The target is Replication initiator A N-terminal domain-containing protein from Veillonella montpellierensis.

Target sequence: MKNSFIQVNKKLIMKLGVDVAVLYSVLLDNKSFASSRNRLYDDGYFHVSVDRLKSFTGYCKKTQNKLLLVLEKNKLIKIAYFGMPKRRFIKVL

Starting nanobody binder, numbered sequentially: QVQLVESGGGLVQPGGSLRLSCVASGFTSGLREDNWFRQAPGKEREFVAGVLGGPDDTYYADSVKGRFTVSRDDAKNTVYLQMNSLKPEDTGVYYCKRTVSYREYELWGQGTQVTVSS

Predicted structure:
């Protein structure tokens, strides 16, 4: 992977805080990656494991869940759990 | 309106085989999970097998592993349960269930009777 950067929306930082805004941008980046690998469902969902999100953010599962819930409450994403064992799927709205 | 209709149940001797079908009679797309459940008289409905995402992402209850195979044909909007080496304890009403996306809706079929008689 090249030197990589993510763009973070300043208005989102002001509204929901830096941690939520950065996580949102990481999710947008992960969506693009999933799309490029044909791993994006046609309704917009993609798999986002705890480990993958930790590798980009350093956040543990508990922190991830807290921040993702803020994004969902603000109607920026939807979260679904499916499978056995359960896997986490996210759709960016 | 989407409906799930099971078929393929019947009476079979122990050791026999049956193939159940669950046809969805409407459009569904996107992330979805299809499960088979069964219910014997006087017992709670129990999970049997499921398929998620693509047709190869499958999972099974321990009691049916190695004997049952679940599959999905997206072109026909149909979920299958191949049941081999059937035992009397497999007797019950078999239901298919579809959950679409993030619990936007879930649907149950009416059930099909499977009887394994000694």
């Amino acid at each position: 992977m090249k030197n990589s950067f993510i763009q973070v929306n300043k208005k989102l930082i002001m509204k929901l805080g830096v941690d939520v805004a950065v996580l949102y941008s990481v999710l947008l980046d992960n969506k693009s990656f999933a799309s490029s690998r044909n791993r994006l469902y046609d309704d917009g969902y993609f798999h986002v494991s705890v480990d993958r999100l930790k590798s980009f953010t350093g956040y543990c599962k508990k922190t991830q869940n807290k921040l993702l819930l803020v994004l969902e409450k603000n109607k920026l994403i939807k979260i679904a759990y499916f499978g056995m064992p359960k896997r986490r799927f996210i759709k960016v709205l | 309106q989407v409906q799930l209709v099971e078929s393929g149940g019947g009476l079979v001797q122990p050791g026999g085989s049956l193939r159940l079908s669950c046809v969805a009679s409407g459009f569904t797309s996107g992330l979805r999970e299809d499960n088979w459940f069964r219910q014997a008289p006087g017992k709670e409905r129990e999970f049997v097998a499921g398929v998620l995402g693509g047709p190869d992402d499958t999972y099974y209850a321990d009691s049916v592993k190695g004997r049952f195979t679940v599959s999905r044909d997206d072109a026909k909007n149909t979920v299958y349960l191949q049941m081999n080496s059937l035992k009397p304890e497999d007797t019950g009403v078999y239901y298919c269930k579809r959950t679409v996306s993030y619990r936007e809706y879930e649907l149950w079929g009416q059930g099909t009777q499977v009887t394994v008689s000694s």

All structures and binding effects described here come from prediction rather than measurement.

Round 1 makes four binder changes: Glu33Phe, Gly53Ala, Tyr59Asn and Tyr102Ala. Glu33 rests on target Phe82 and hydrogen-bonds to the Gly83 backbone, Gly53 grazes target Tyr41, Tyr59 covers target Gly83 and Met84, and Tyr102 hydrogen-bonds to target Lys78. The variant is predicted to bind less avidly than the starting design, which remains the working design. It cannot be placed reliably, though removing two hydrogen-bonding side chains may contribute.

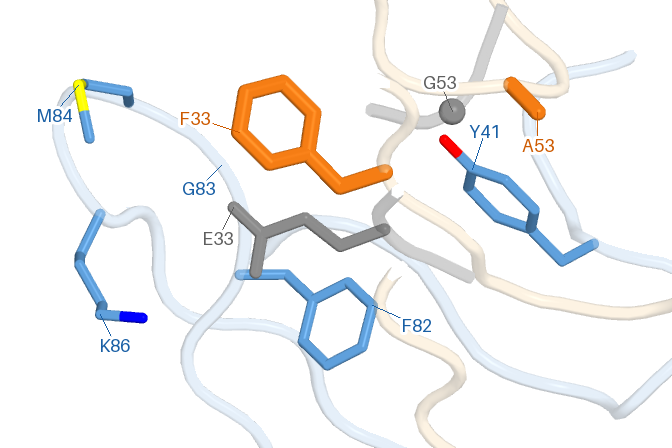
Glu33Phe and Gly53Ala, with old side chains in gray, new ones in orange, and target residues including Tyr41, Phe82 and Gly83 in blue. The close-ups each come from a single predicted structure, whose polar contacts are dashed; the text counts only contacts that most of the models share.

Round 2 combines Glu33Trp, Gly53Val, Asp57Gln and Thr99Tyr. Glu33 and Thr99 both lie against target Phe82, Gly53 sits by target Tyr41, and Asp57 forms a salt bridge with target Arg87. With these changes engineered in, the target is expected to find the binder a much looser partner. No dependable complex emerges. Crowding around Phe82 and loss of the charge pair are both plausible causes.

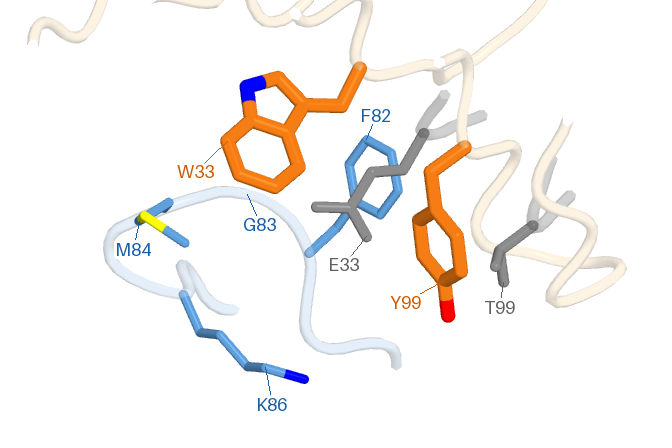
Glu33Trp and Thr99Tyr beside target Phe82, Gly83 and Met84.

Round 3 tests Gly53Val alone, replacing the CDR2 glycine that lightly touches target Tyr41. The change is a predicted loss for binding, and the binder's placement becomes uncertain. The site may lack room for valine, or the loop may need a backbone shape that glycine adopts more easily.

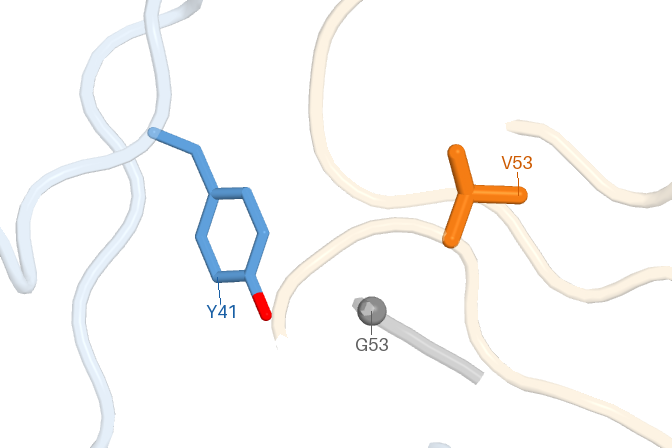
Gly53Val near target Tyr41, with the variant overlaid on the earlier design's pose.

Round 4 introduces Leu31Tyr, Glu33Tyr, Gly53Val and Glu104Trp. Leu31, in CDR1, nestles among target Tyr41, Tyr45, Phe82 and Phe89. Glu33 and Gly53 border this aromatic cluster, while Glu104 has no stable contact. Next to the working design, the variant is computed to bind far worse. No reliable pose is found. Valine at 53 is already unfavorable alone, and the tyrosines may also overfill the cluster.

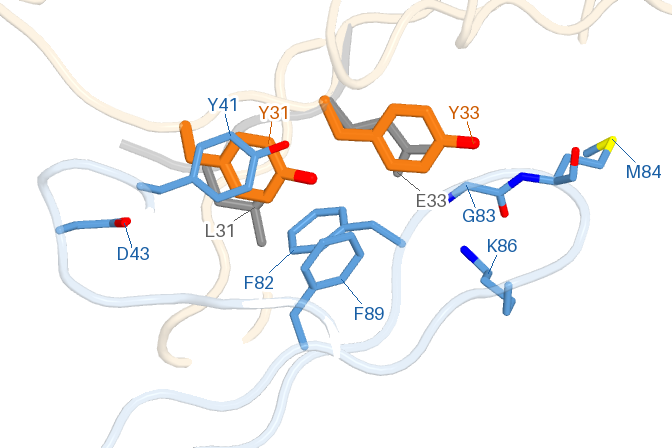
Leu31Tyr and Glu33Tyr overlaid on the earlier pose, near target Tyr41, Phe82 and Phe89.

Round 5 makes Gly54Arg and Pro55Val in CDR2, and Thr99Ser and Val100Ser in CDR3. Gly54 skims target Tyr41 and Pro55 has no steady partner, while Thr99 leans on target Phe82 and Val100 just reaches it. Introduced into this binder, the set is a large predicted improvement for binding, and it becomes the working design.

Arg54 lies along target Arg39 and Tyr41 and hydrogen-bonds to the target Asn38 backbone. Val55 makes no stable contact, and the serines touch Phe82 much as their predecessors do. CDR1 also adjusts: binder Arg32 engages target Asp42, Gly30 moves its backbone hydrogen bond from Asp42 to target Asp43, and Leu31 loses its bond to Asp43. The reach of Arg54 is the most visible explanation, despite the like charge of Arg39 nearby, but the four changes cannot be credited separately.

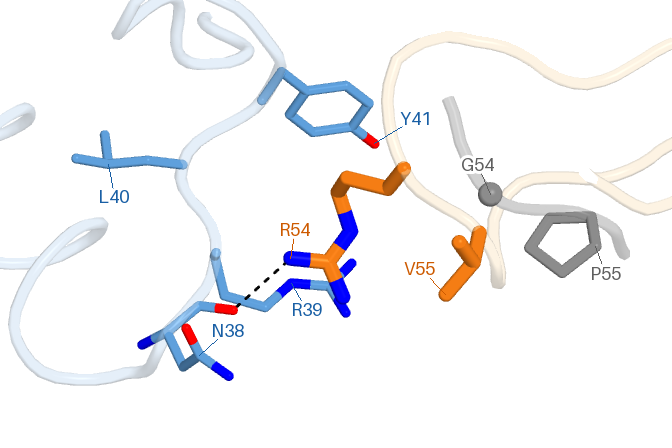
Gly54Arg and Pro55Val with target Asn38, Arg39, Leu40 and Tyr41.

Round 6 applies Leu31Ile, Leu52Phe, Gly53Leu and Arg54Gly. Both original leucines touch target Phe82 and Phe89, Gly53 now shares a backbone-to-backbone hydrogen bond with target Asp42, and Arg54 holds the same target loop. The variant is expected to bind far less avidly than the working design. Ile31 keeps its aromatic neighbors, Phe52 adds target Gly83 and Arg87, and Leu53 bonds to target Tyr41 instead of Asp42. Gly54 scarcely reaches the loop, and binder Arg32 loses contacts with Asp42. A weaker hold on this loop probably outweighs the added packing.

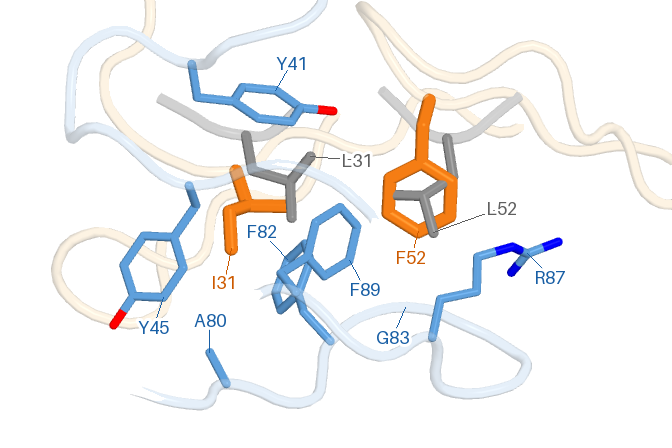
Leu31Ile and Leu52Phe among target Tyr41, Tyr45, Phe82 and Phe89, with the old binder overlaid on the new pose.

Round 7 brings Gly30Asn, Leu31Val, Asp56Arg and Ser100Asp. The Gly30 backbone bonds to target Asp43, Leu31 fills the aromatic cluster, Asp56 has no steady contact, and Ser100 grazes target Phe82. The target is predicted to find this variant a far looser partner. Its pose is unresolved, although the shorter valine could leave the cluster underfilled.

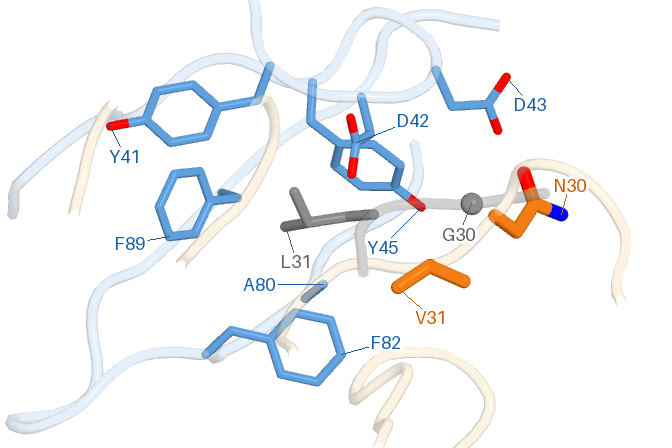
Leu31Val and Gly30Asn overlaid on the earlier pose, near target Tyr41, Asp43, Tyr45 and Phe82.

Round 8 makes Tyr59Ile, replacing a CDR2 ring that rests on target Met84. The change is a modelled loss for binding. Ile59 hardly reaches Met84, and hydrogen bonds from binder Glu33 and Ser101 to target Gly83 and Tyr45 disappear. New contacts from binder Leu52 and Arg54 apparently do not compensate. Methionine packs well against aromatic faces, which isoleucine lacks.

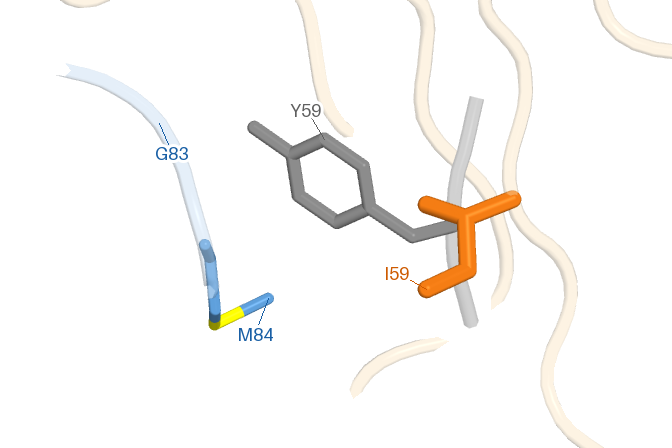
Tyr59Ile beside target Gly83 and Met84.

Round 9 tests Leu52Asp, where the leucine lies against target Phe82 and Phe89. Next to the working design, the variant is predicted to bind much worse. No trustworthy pose results. Burying a carboxylate against two phenyl rings would cost it its hydration without supplying a polar partner.

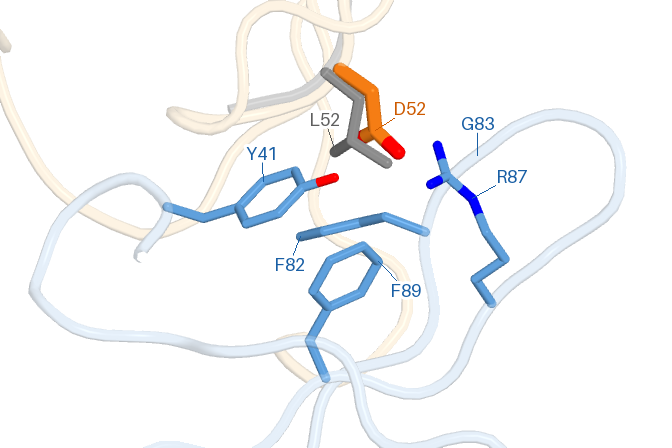
Leu52Asp overlaid on the earlier pose, near target Phe82, Arg87 and Phe89.

Round 10 combines Arg32Tyr, Gly53Leu, Asp57Pro and Ser101Gly. Arg32 forms a salt bridge with target Asp42, to which Gly53 also bonds. Asp57 engages target Tyr41 and Arg87, and Ser101 hydrogen-bonds to target Tyr45. Introduced together, the changes are a severe computed setback for binding. The complex is poorly defined, perhaps because several polar anchors go at once.

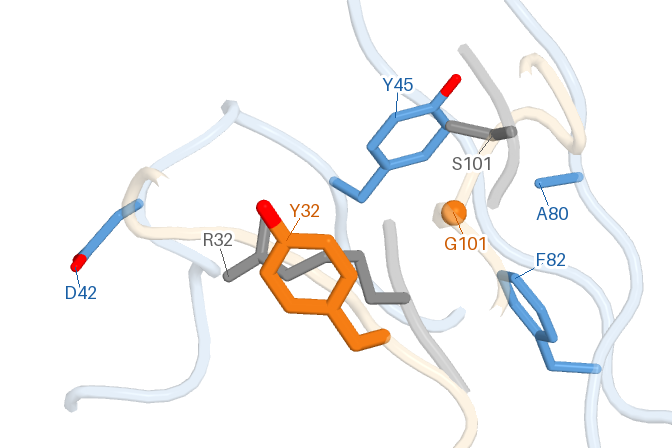
Ser101Gly and Arg32Tyr with target Asp42, Tyr45 and Phe82.

Round 11 returns to the tyrosine on target Met84 with Tyr59Leu. The variant is expected to bind less avidly than the working design. Leucine, like isoleucine, only brushes Met84, and the same hydrogen bonds are lost elsewhere. Agreement between two differently branched side chains suggests that hydrophobicity is insufficient here without tyrosine's reach or flat ring.

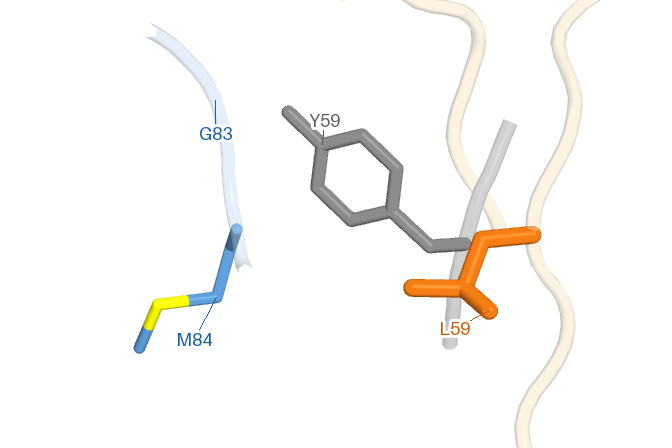
Tyr59Leu beside target Gly83 and Met84.

Round 12 makes Leu31Ile, Arg54Lys, Asp57Pro and Ser101Arg. Leu31 occupies the aromatic cluster, while Arg54, Asp57 and Ser101 bond to target Asn38, Arg87 and Tyr45, respectively. If these changes are built in, the target is predicted to find the binder a much looser partner. Ile31 and Lys54 keep broadly similar contacts, but Pro57 loses the salt bridge and a hydrogen bond to target Tyr41, and Arg101 no longer engages Tyr45. These losses may explain the decline, along with reduced contact between binder Arg32 and target Asp42.

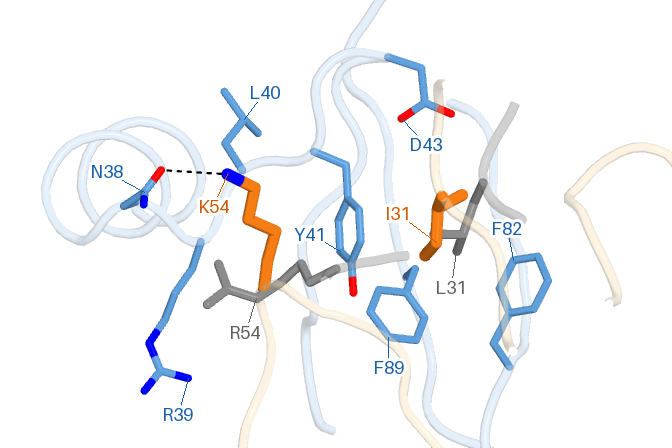
Leu31Ile and Arg54Lys with target Asn38, Arg39, Tyr41 and Phe82.

Round 13 introduces Gly53Tyr, Val55Pro, Glu104Pro and Glu106Asp. Of the original residues, only Gly53 has a steady contact, its backbone bond with target Asp42. The set is a large predicted loss for binding. Tyr53 rests on target Tyr41 without that bond, and CDR1 reverts to its starting backbone hydrogen bonds. Disruption around Asp42 is a plausible cause, although the prolines could also reshape their loops.

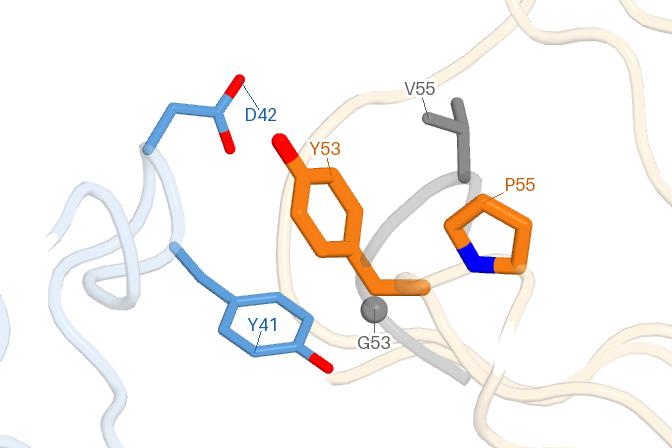
Gly53Tyr and Val55Pro near target Tyr41 and Asp42.

Round 14 tests Glu106Asp alone, shortening a CDR3 side chain that has no stable target contact. Next to the working design, the variant is computed to bind better, and the change is carried forward. Asp106 makes no steady contact either. Elsewhere, binder Asp56 gains a salt bridge with target Arg39, and binder Tyr102 settles against target Tyr45 and Lys78. An indirect effect on loop shape is possible, but no direct contact explains the gain.

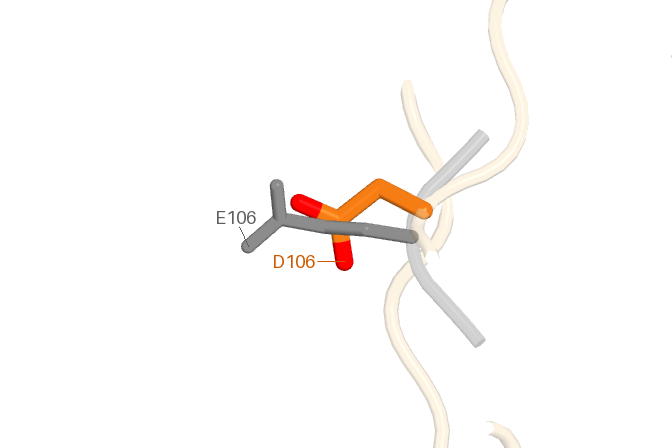
Glu106Asp, with no target residue close enough to be drawn.

Round 15 applies Leu31Trp, Arg32Glu, Arg54Gln and Tyr59Thr. The original residues contact, in order, the target's aromatic cluster, Asp42, the stretch from Asn38 to Tyr41, and Gly83 with Met84. In this binder, the set is a major predicted setback for binding. No reliable arrangement is found. Tryptophan may be too bulky, glutamate may repel Asp42, and threonine lacks the ring that covers Met84.

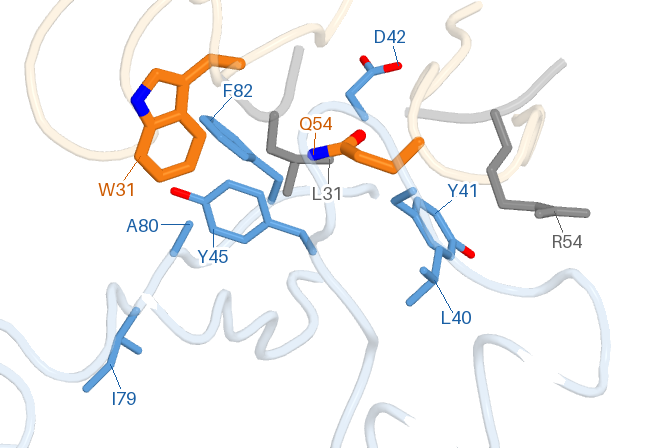
Leu31Trp and Arg54Gln overlaid on the earlier pose, near target Leu40, Tyr41, Tyr45 and Phe82.

Round 16 makes Gly53Ser at the glycine whose backbone bonds to target Asp42. The variant is predicted to bind far less avidly than the working design. Ser53 touches target Tyr41 but loses the backbone bond, and binder Arg32 loses both its hydrogen bond and its salt bridge to Asp42. Even a small side chain seems to prevent this close fit between loops, consistent with the poorer predictions for every variant that replaces Gly53.

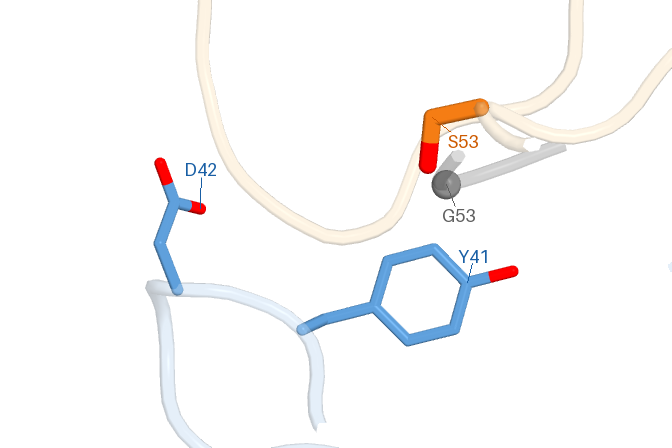
Gly53Ser beside target Tyr41 and Asp42.

Round 17 combines Leu31Lys, Leu52Ile, Gly53His and Tyr102Gln. The leucines meet the aromatic cluster, Gly53 bonds to target Asp42, and Tyr102 contacts target Tyr45, Lys78 and Lys91. The target is expected to find this variant a far looser partner. Its placement is uncertain, but a charge among the aromatic rings and a side chain at 53 are both likely liabilities.

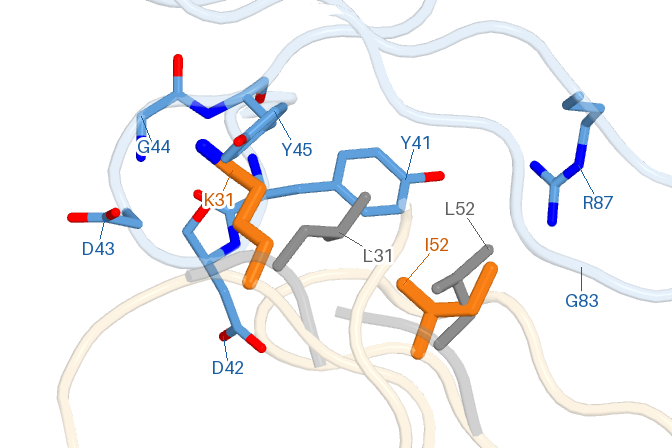
Leu31Lys and Leu52Ile overlaid on the earlier pose, near target Tyr41, Tyr45 and Arg87.

Round 18 tests Asp57Glu, where the aspartate hydrogen-bonds to target Tyr41 and pairs with target Arg87. The change is a large computed loss for binding and leaves no dependable pose. Because charge is preserved, the extra methylene probably misplaces the carboxylate between its two partners.

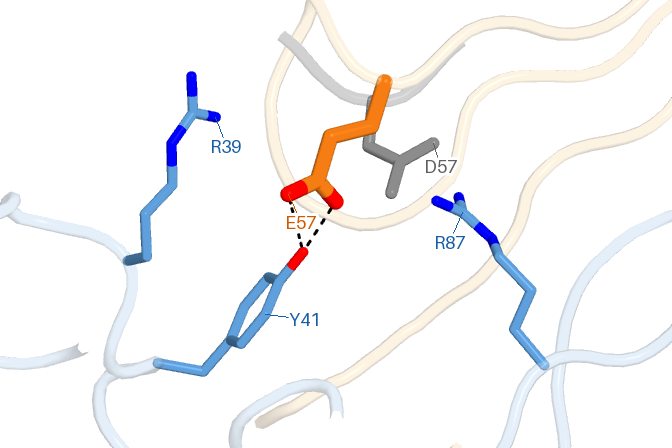
Asp57Glu with target Arg39, Tyr41 and Arg87.

The best design overall comes from round 14. It carries Gly54Arg, Pro55Val, Thr99Ser, Val100Ser and Glu106Asp, has a confidently modelled interface, and is predicted to bind far better than the start.

Final sequence: QVQLVESGGGLVQPGGSLRLSCVASGFTSGLREDNWFRQAPGKEREFVAGVLGRVDDTYYADSVKGRFTVSRDDAKNTVYLQMNSLKPEDTGVYYCKRSSSYREYDLWGQGTQVTVSS

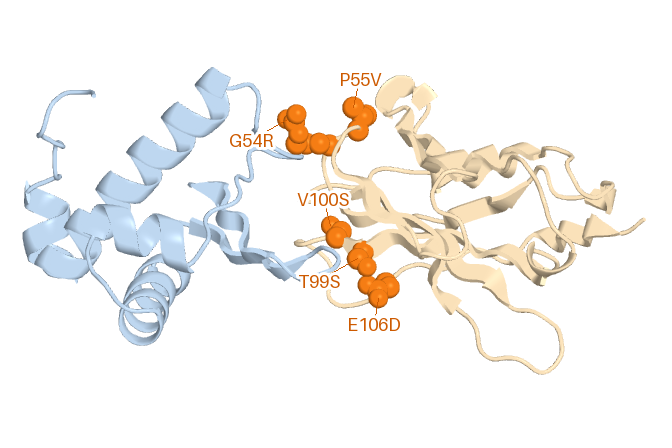
The final complex, with the target in pale blue, the binder in pale orange, and side chains that differ from the start as orange spheres.

Against this target, the predictions favor medium-sized hydrophobic side chains on the aromatic cluster of Tyr41, Tyr45, Phe82 and Phe89, supplied by binder Leu31 and Leu52. They also favor tyrosine at 59 over target Met84, and aspartate specifically at 57, between target Tyr41 and Arg87. The target loop from Asn38 to Asp42 is best held with glycine at binder position 53, supported by Arg32, Arg54 and Asp56. Binder Glu33, Ser101 and Tyr102 add hydrogen bonds, and Asp106 appears to help indirectly.

Single changes support the preferences at binder positions 52, 53, 57, 59 and 106, while the rest are inferred from contacts and combined changes. The predictions argue against a side chain at 53, a charge at 52, a longer acid at 57 and an aliphatic replacement at 59, and more tentatively against altering the size or charge of Leu31.